# A helical minibinder against ThiS

The site on thiamine biosynthesis protein ThiS from Clostridia poses a mixed chemical problem. Its strands expose hydrophobic side chains, while the adjoining loops and glycine-ended tail present an acidic group and bare backbone. A binder has to cover the greasy surface without stranding those polar groups away from water.

Target sequence: MKVIIHQAGRRELEVPGGKKLADIARELNINLEAHLVVRGGSILTRDAFIEDEDVIEIFPAISGG

Starting binder, 87 residues: PNYSEAELRRRTDGVAAEVAARAKRRLKRLGKLSPFKAEIVDRLFAKGAKVIVKRAKAAGGMSLDEIVELVRTNHRAHASYVVRMLQ

Backbone model:
Amino acid sequence: MKVIIHQAGRRELEVPGGKKLADIARELNINLEAHLVVRGGSILTRDAFIEDEDVIEIFPAISGG
Amino acid sequence: PNYSEAELRRRTDGVAAEVAARAKRRLKRLGKLSPFKAEIVDRLFAKGAKVIVKRAKAAGGMSLDEIVELVRTNHRAHASYVVRMLQ
């Protein structure tokens, strides 16, 4: 599955799907409390199941860093 | 701390909403606002405000007004970044 990350510029990653967003975030070392994750037209929660065909985008919360 | 949690939440949520509204108006003027993008903007500033408040409470030593102004200053400084990211 493709992950688009909008932190420190735009970058793309390919990672295995077939698991919950929480598991993907843990593998990518992303704190879901400080980020927003979307897929197509939907905002995802930590329990969303992510398929290998999915594209997700990760936005950092506006917390000043 | 010498402030209520409810008042802190009310005021910091208000600031986040105010800055988010300005960012959404900028996206609308650019022809780039959609209902989904509007929700993203709202969520980014709201979630950011919660992170700032959590950090400020953990650090201690800040008044209610100081925490609110920390959120306002940070959010105003990042509004253009959010617009560019979503246009």

No experiment stands behind the structures or binding outcomes described here; all are predictions. Each variant is made from the running best and compared with it, and its mutations are carried forward only where stated.

## The strand edge and the tail

F36S with H75W is predicted to weaken binding to the target greatly. Binder F36, in helix 2, spreads its ring over target V38, G41, S42 and I43, whereas serine only grazes G41. In helix 3, binder H75 rests on target I62, but tryptophan finds no lasting partner. The binder shifts, and its L44 loses a backbone hydrogen bond to target I62. Lost hydrophobic cover is a plausible cause, though either mutation could be responsible.

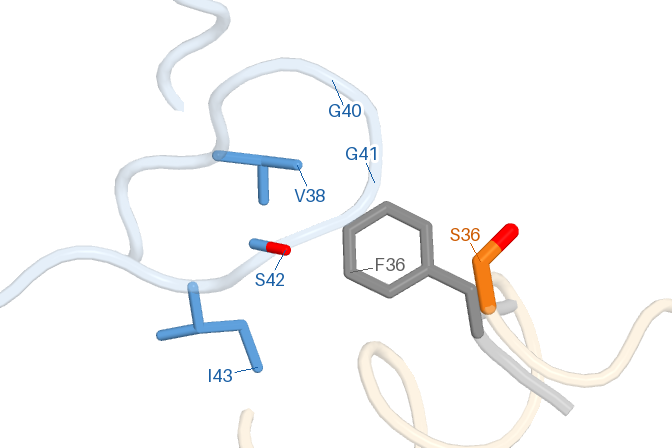
F36S beside target V38, G41, S42 and I43, with the old side chain gray, the new one orange and target residues blue. These views use one predicted model apiece and draw its polar contacts as dashes; the description keeps to bonds found in a majority of the models.

Under the F36I and E39D variant, the modelled interaction is essentially unaffected, so the starting design remains the running best. Isoleucine keeps target V38 and G41 but gives up S42 and I43, and the shorter acid at binder 39 still lies against target I43. Binder I40 also reaches target F59. An aliphatic group thus appears able to stand in for the ring.

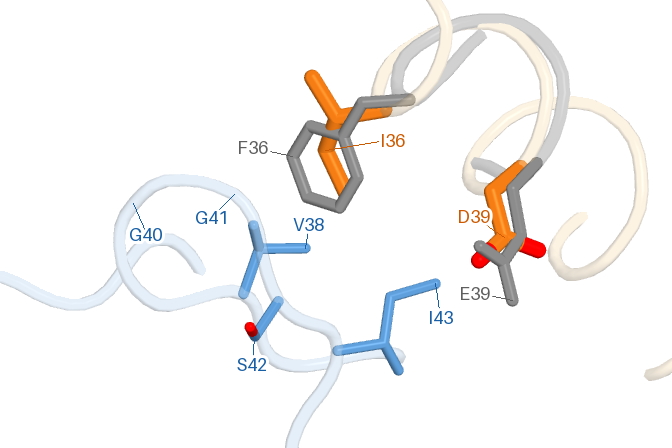
F36I and E39D beside target V38, G41, S42 and I43.

## The hydrophobic centre and its borders

As a result of L44Y and I52T, much predicted affinity is lost. Binder L44 sits on target L36 and F59, while binder I52, further along helix 2, meets target S63. The variant cannot be placed reliably, so its new contacts are unknown. Tyrosine may be too bulky and polar for the leucine's seat, but its effect is not separated from that of threonine.

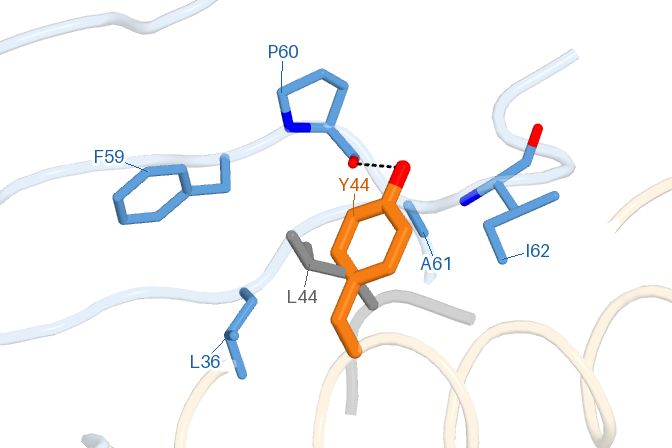
L44Y with target L36, F59, A61 and I62.

With K47S and M85S, the binder is expected to hold the target far less firmly. In the running best, binder K47 stretches from helix 2 along target E33, H35 and A61, and binder M85 reaches from helix 3 to target H6 and F59. No dependable bound structure emerges. Serine is probably too short to replace one or both of these long side chains.

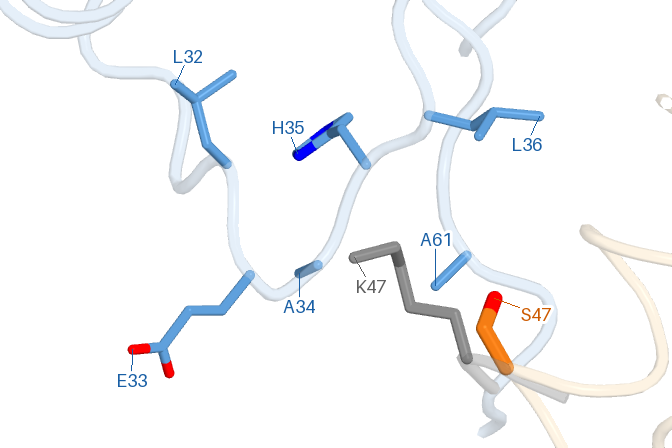
K47S with target E33, H35 and A61.

E39Y with M85L sharply weakens computed binding. The original residues touch target I43 and the H6/F59 pair, respectively, and the variant has no trustworthy placement. Leucine preserves hydrophobicity, but its branched shape may fit less well than flexible methionine. The added tyrosine could also contribute.

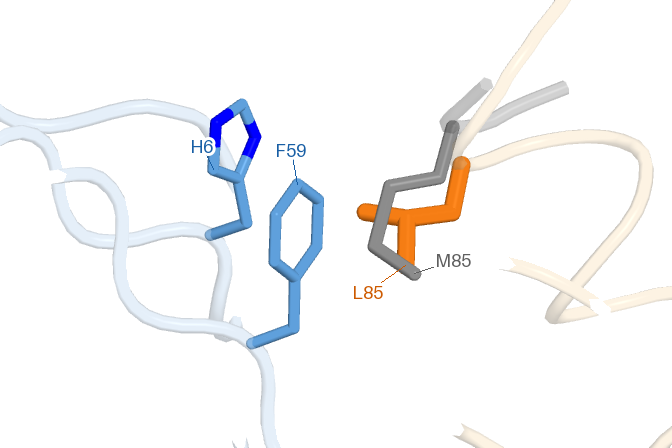
M85L with target H6 and F59.

## Along helix 2 to the acidic loop

Under the F36L and V51L variant, interaction is predicted to be favoured, and this becomes the running best. Binder L36 keeps target V38 and G41, as isoleucine does. Binder L51 retains the valine's contacts with target A34 and S63 and adds E33. Elsewhere, binder I40 and R55 settle against target F59 and S63, respectively. Since position 36 covers less than before, the longer reach at 51 is a tempting explanation, although it is not tested alone.

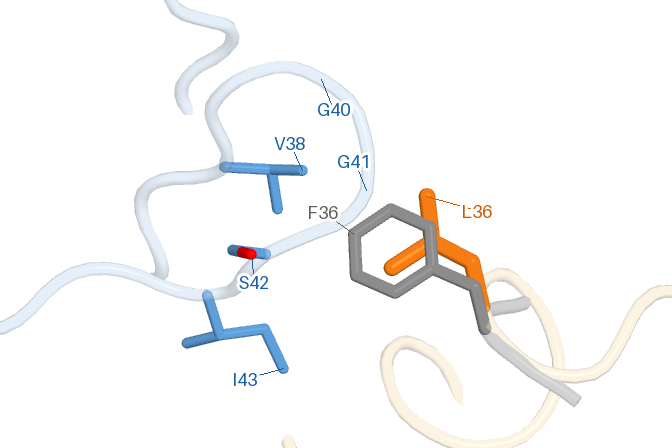
F36L beside target V38, G41, S42 and I43.

As a result of K47W and H75I, modelled affinity falls steeply. Binder K47 lies on target H35 and A61 in the running best, and binder H75 on target I62; the variant yields no reliable complex. A rigid indole may be a poor substitute for a slender, charged lysine. However, position 75 is also mutated in an earlier large loss, so the cause remains open.

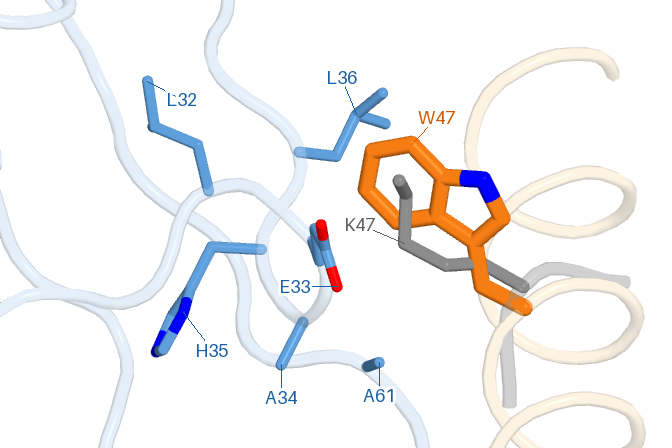
K47W with target E33, H35 and A61.

## Outside the contact surface

With Y3F and L30A, the binder is predicted to hold the target more firmly, and both mutations join the running best. Neither binder position, 3 in a loop or 30 in helix 1, touches the target consistently before or after. Yet the interface rearranges: binder L44 gains target A61, and binder K47 gains contact with target E33 and a hydrogen bond to the L32 backbone. Binder L36 leaves target V38, while target I62 loses its backbone bond to binder L44 and its contact with binder F45. A change in how the helices settle is possible, but direct contacts do not explain the gain.

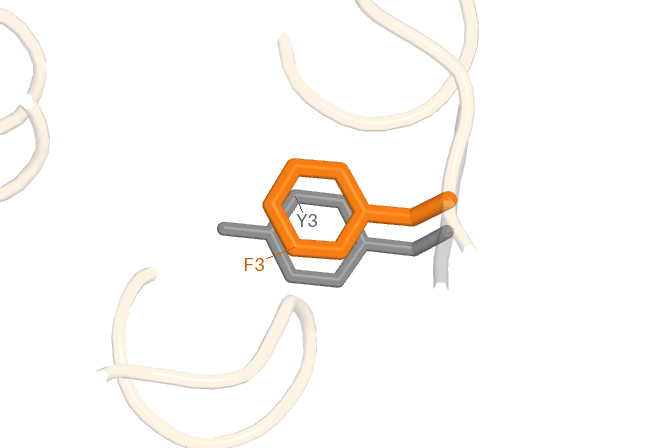
Y3F, with no target residue near enough to be drawn.

## The tail and the neighbouring strands

L51Y with H78E weakens predicted binding. Tyrosine keeps the leucine's contacts with target E33, A34 and I62 and adds a hydrogen bond to N31. In helix 3, binder H78 lies against target P60, I62 and S63, hydrogen bonding to the P60 backbone and to S63. Glutamate still touches I62 and S63 and bonds to the S63 backbone, but loses P60. A carboxylate cannot donate to a backbone carbonyl as histidine can, which may outweigh the new hydrogen bonds, including those from binder N74 and Y81.

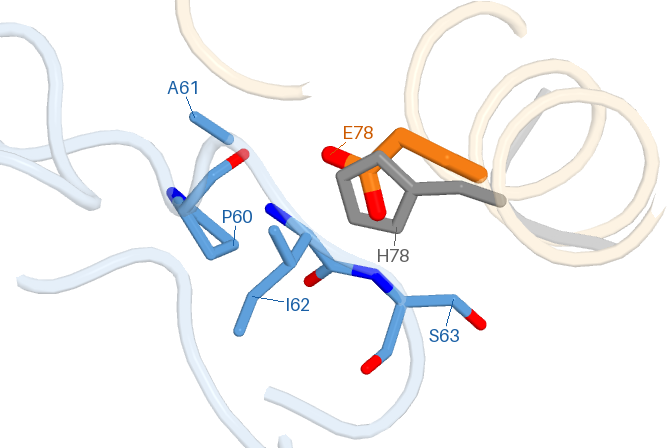
H78E with target P60, A61, I62 and S63.

Under the L44R and L86F variant, the computed interaction is strongly disfavoured. Binder L44 covers target L36, F59 and A61, and binder L86 meets the same F59 from helix 3. The variant's placement is too uncertain to assign contacts. Burying a charge on this hydrophobic patch is likely to be costly, and a larger ring at 86 may add crowding.

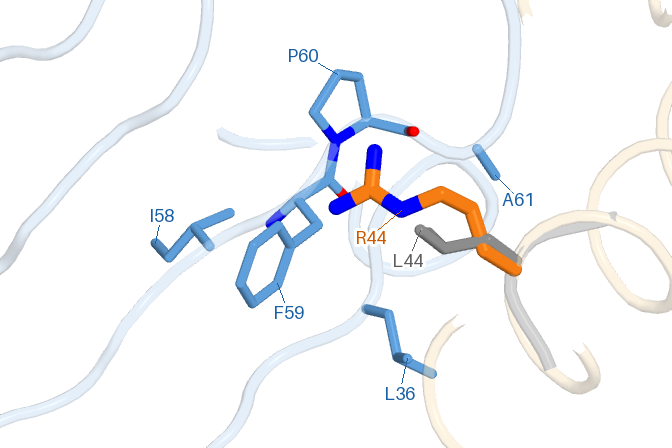
L44R, laid onto the earlier design's pose, with target L36, F59 and A61.

As a result of R43I and N74L, predicted affinity is neither clearly gained nor lost, and neither mutation is kept. In helix 2, the new isoleucine retains the arginine's contact with target L36 but drops target I43. In helix 3, binder N74 only brushes target I62 and S63, and leucine makes no persistent contact. Binder H78 picks up target A61. Neither original side chain seems essential.

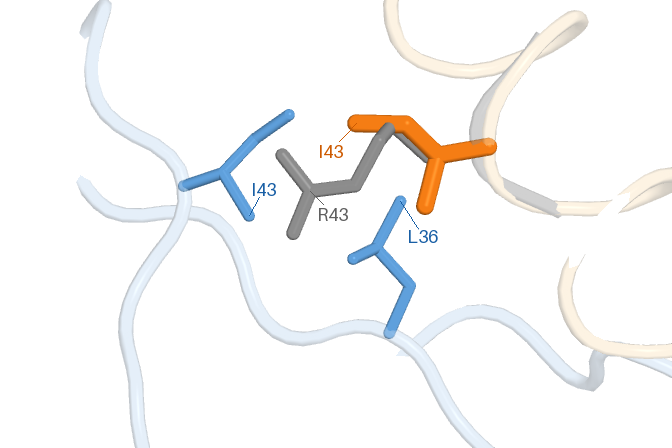
Binder R43I with target L36 and I43.

## Across the strand face

With binder mutations L36S and E39K, the target is expected to be held far less firmly. Binder L36 rests on target G41 and binder E39 on target I43, but their replacements only skim this edge. Further along, binder L44 loses target A61 and binder K47 loses its bond to the target H35 backbone, while contacts with the tail reshuffle. Serine at 36 again accompanies a large loss, suggesting a need for hydrophobic bulk, though the charge reversal may matter too.

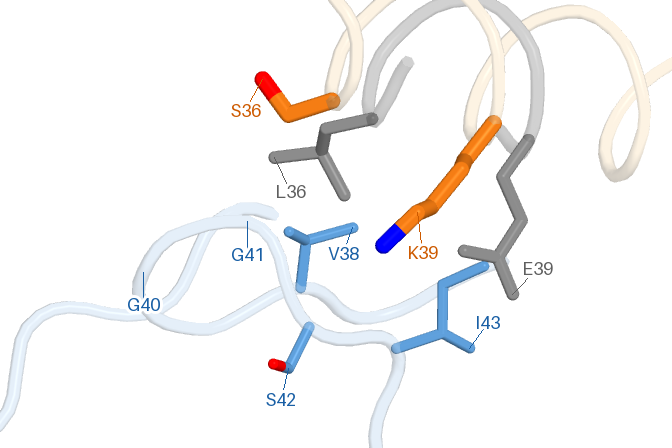
Binder L36S and E39K beside target V38, G41 and I43.

L44Y with K54T greatly weakens modelled binding. The mutations replace the leucine on target L36, F59 and A61 and remove the helix 2 lysine that forms a salt bridge with target E33. No credible bound arrangement results. Both variants containing Y44 fare badly, consistent with a snug hydrophobic seat, but the missing charge pair could share the blame.

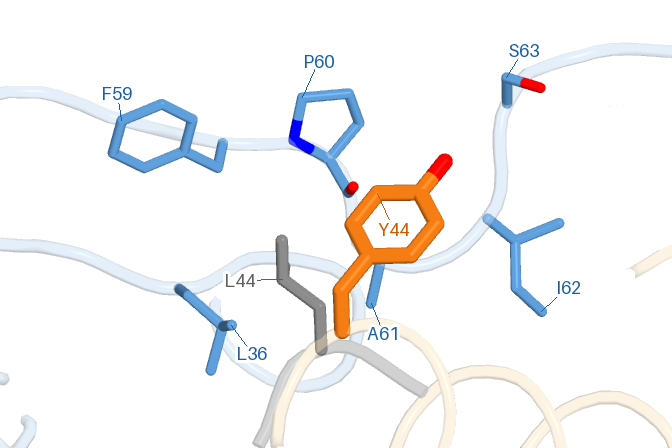
L44Y with target L36, F59, A61 and I62.

Under the E39Y and M85V variant, interaction is predicted to be disfavoured. Tyrosine touches target I43 as glutamate does. Valine keeps target H6 and F59 but falls short of P60, which methionine reaches. Binder Y81 gains contact with target H6, while binder I40 loses target L36. Length at 85 may matter, but both branched replacements come paired with E39Y, so the effects cannot be separated.

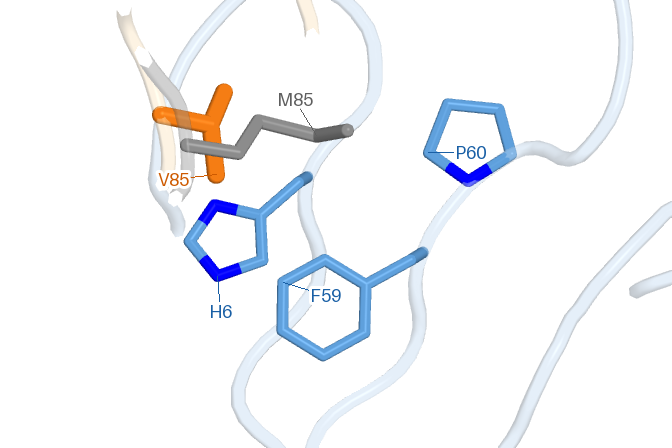
M85V with target H6, F59 and P60.

## The two ends of the site

As a result of binder mutations L36F and N74R, computed affinity is gained, and this variant becomes the running best. The restored phenylalanine spans target V38, G41, S42 and I43, where leucine touches only G41. Arginine turns the asparagine's glancing contact into a hydrogen bond with the target S63 backbone, and binder H78 adds target A61. Broader cover of the strand edge and a longer donor at the tail could each help.

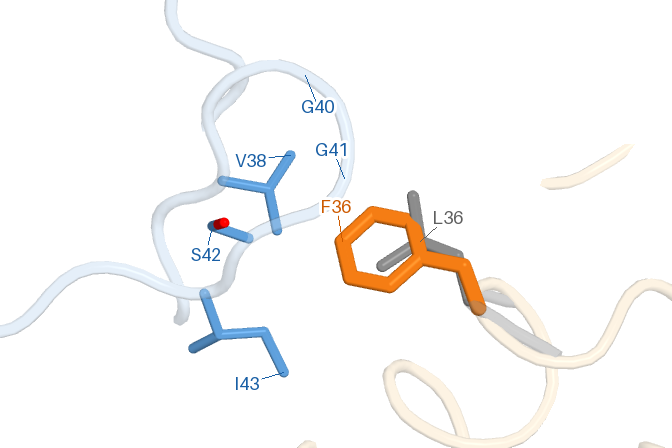
Binder L36F beside target V38, G41, S42 and I43.

With F36W and L86I, the binder is predicted to hold the target less firmly. Tryptophan meets the same target residues as phenylalanine, and isoleucine still touches target F59. Binder I40 loses target L36, while binder Y81 gains a bond to the target H6 backbone. The local contacts do not explain the decline, though altered shape at either position might disturb nearby packing.

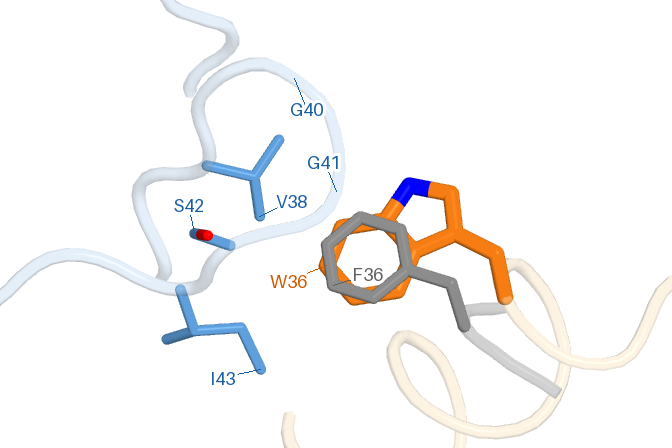
F36W beside target V38, G41, S42 and I43.

## The whole interface

The best design overall carries Y3F, L30A, V51L and N74R, with position 36 back at phenylalanine. Its predicted binding is far better than that of the starting design, and its interface is modelled with confidence.

Final binder: PNFSEAELRRRTDGVAAEVAARAKRRLKRAGKLSPFKAEIVDRLFAKGAKLIVKRAKAAGGMSLDEIVELVRTRHRAHASYVVRMLQ

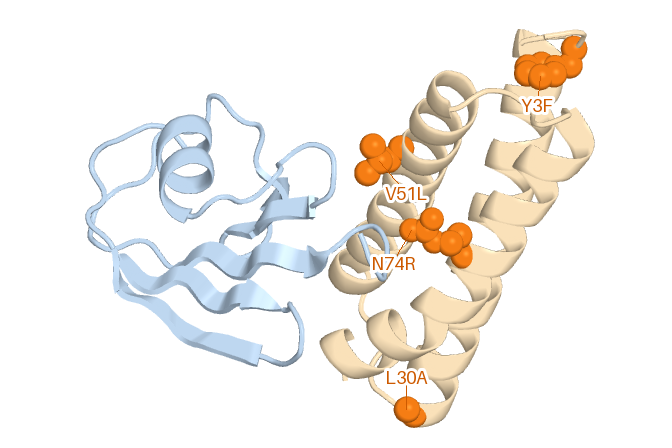
The final complex, with the target pale blue, the binder pale orange and side chains that differ from the start as orange spheres.

The predictions favour well-fitted hydrophobic side chains over the strands: binder I40 and L44 on target L36, and binder L44, M85 and L86 around target F59. At the strand edge, binder position 36 suits phenylalanine, with leucine or isoleucine also tolerated. Binder L51 spans the gap between the target's acidic loop and I62.

Around this core, they favour polar groups that reach backbone or complementary charge: binder K47 to the target L32 and H35 backbone, binder K54 to target E33, binder H78 to target P60 and S63, and binder R74 to the target S63 backbone.

The binder substitutions to avoid are serine or tryptophan at 36 and 47, tyrosine or arginine at 44, an acid at 78 and shorter side chains at 85. Each appears only alongside a second mutation, so these cautions are inferences from paired changes.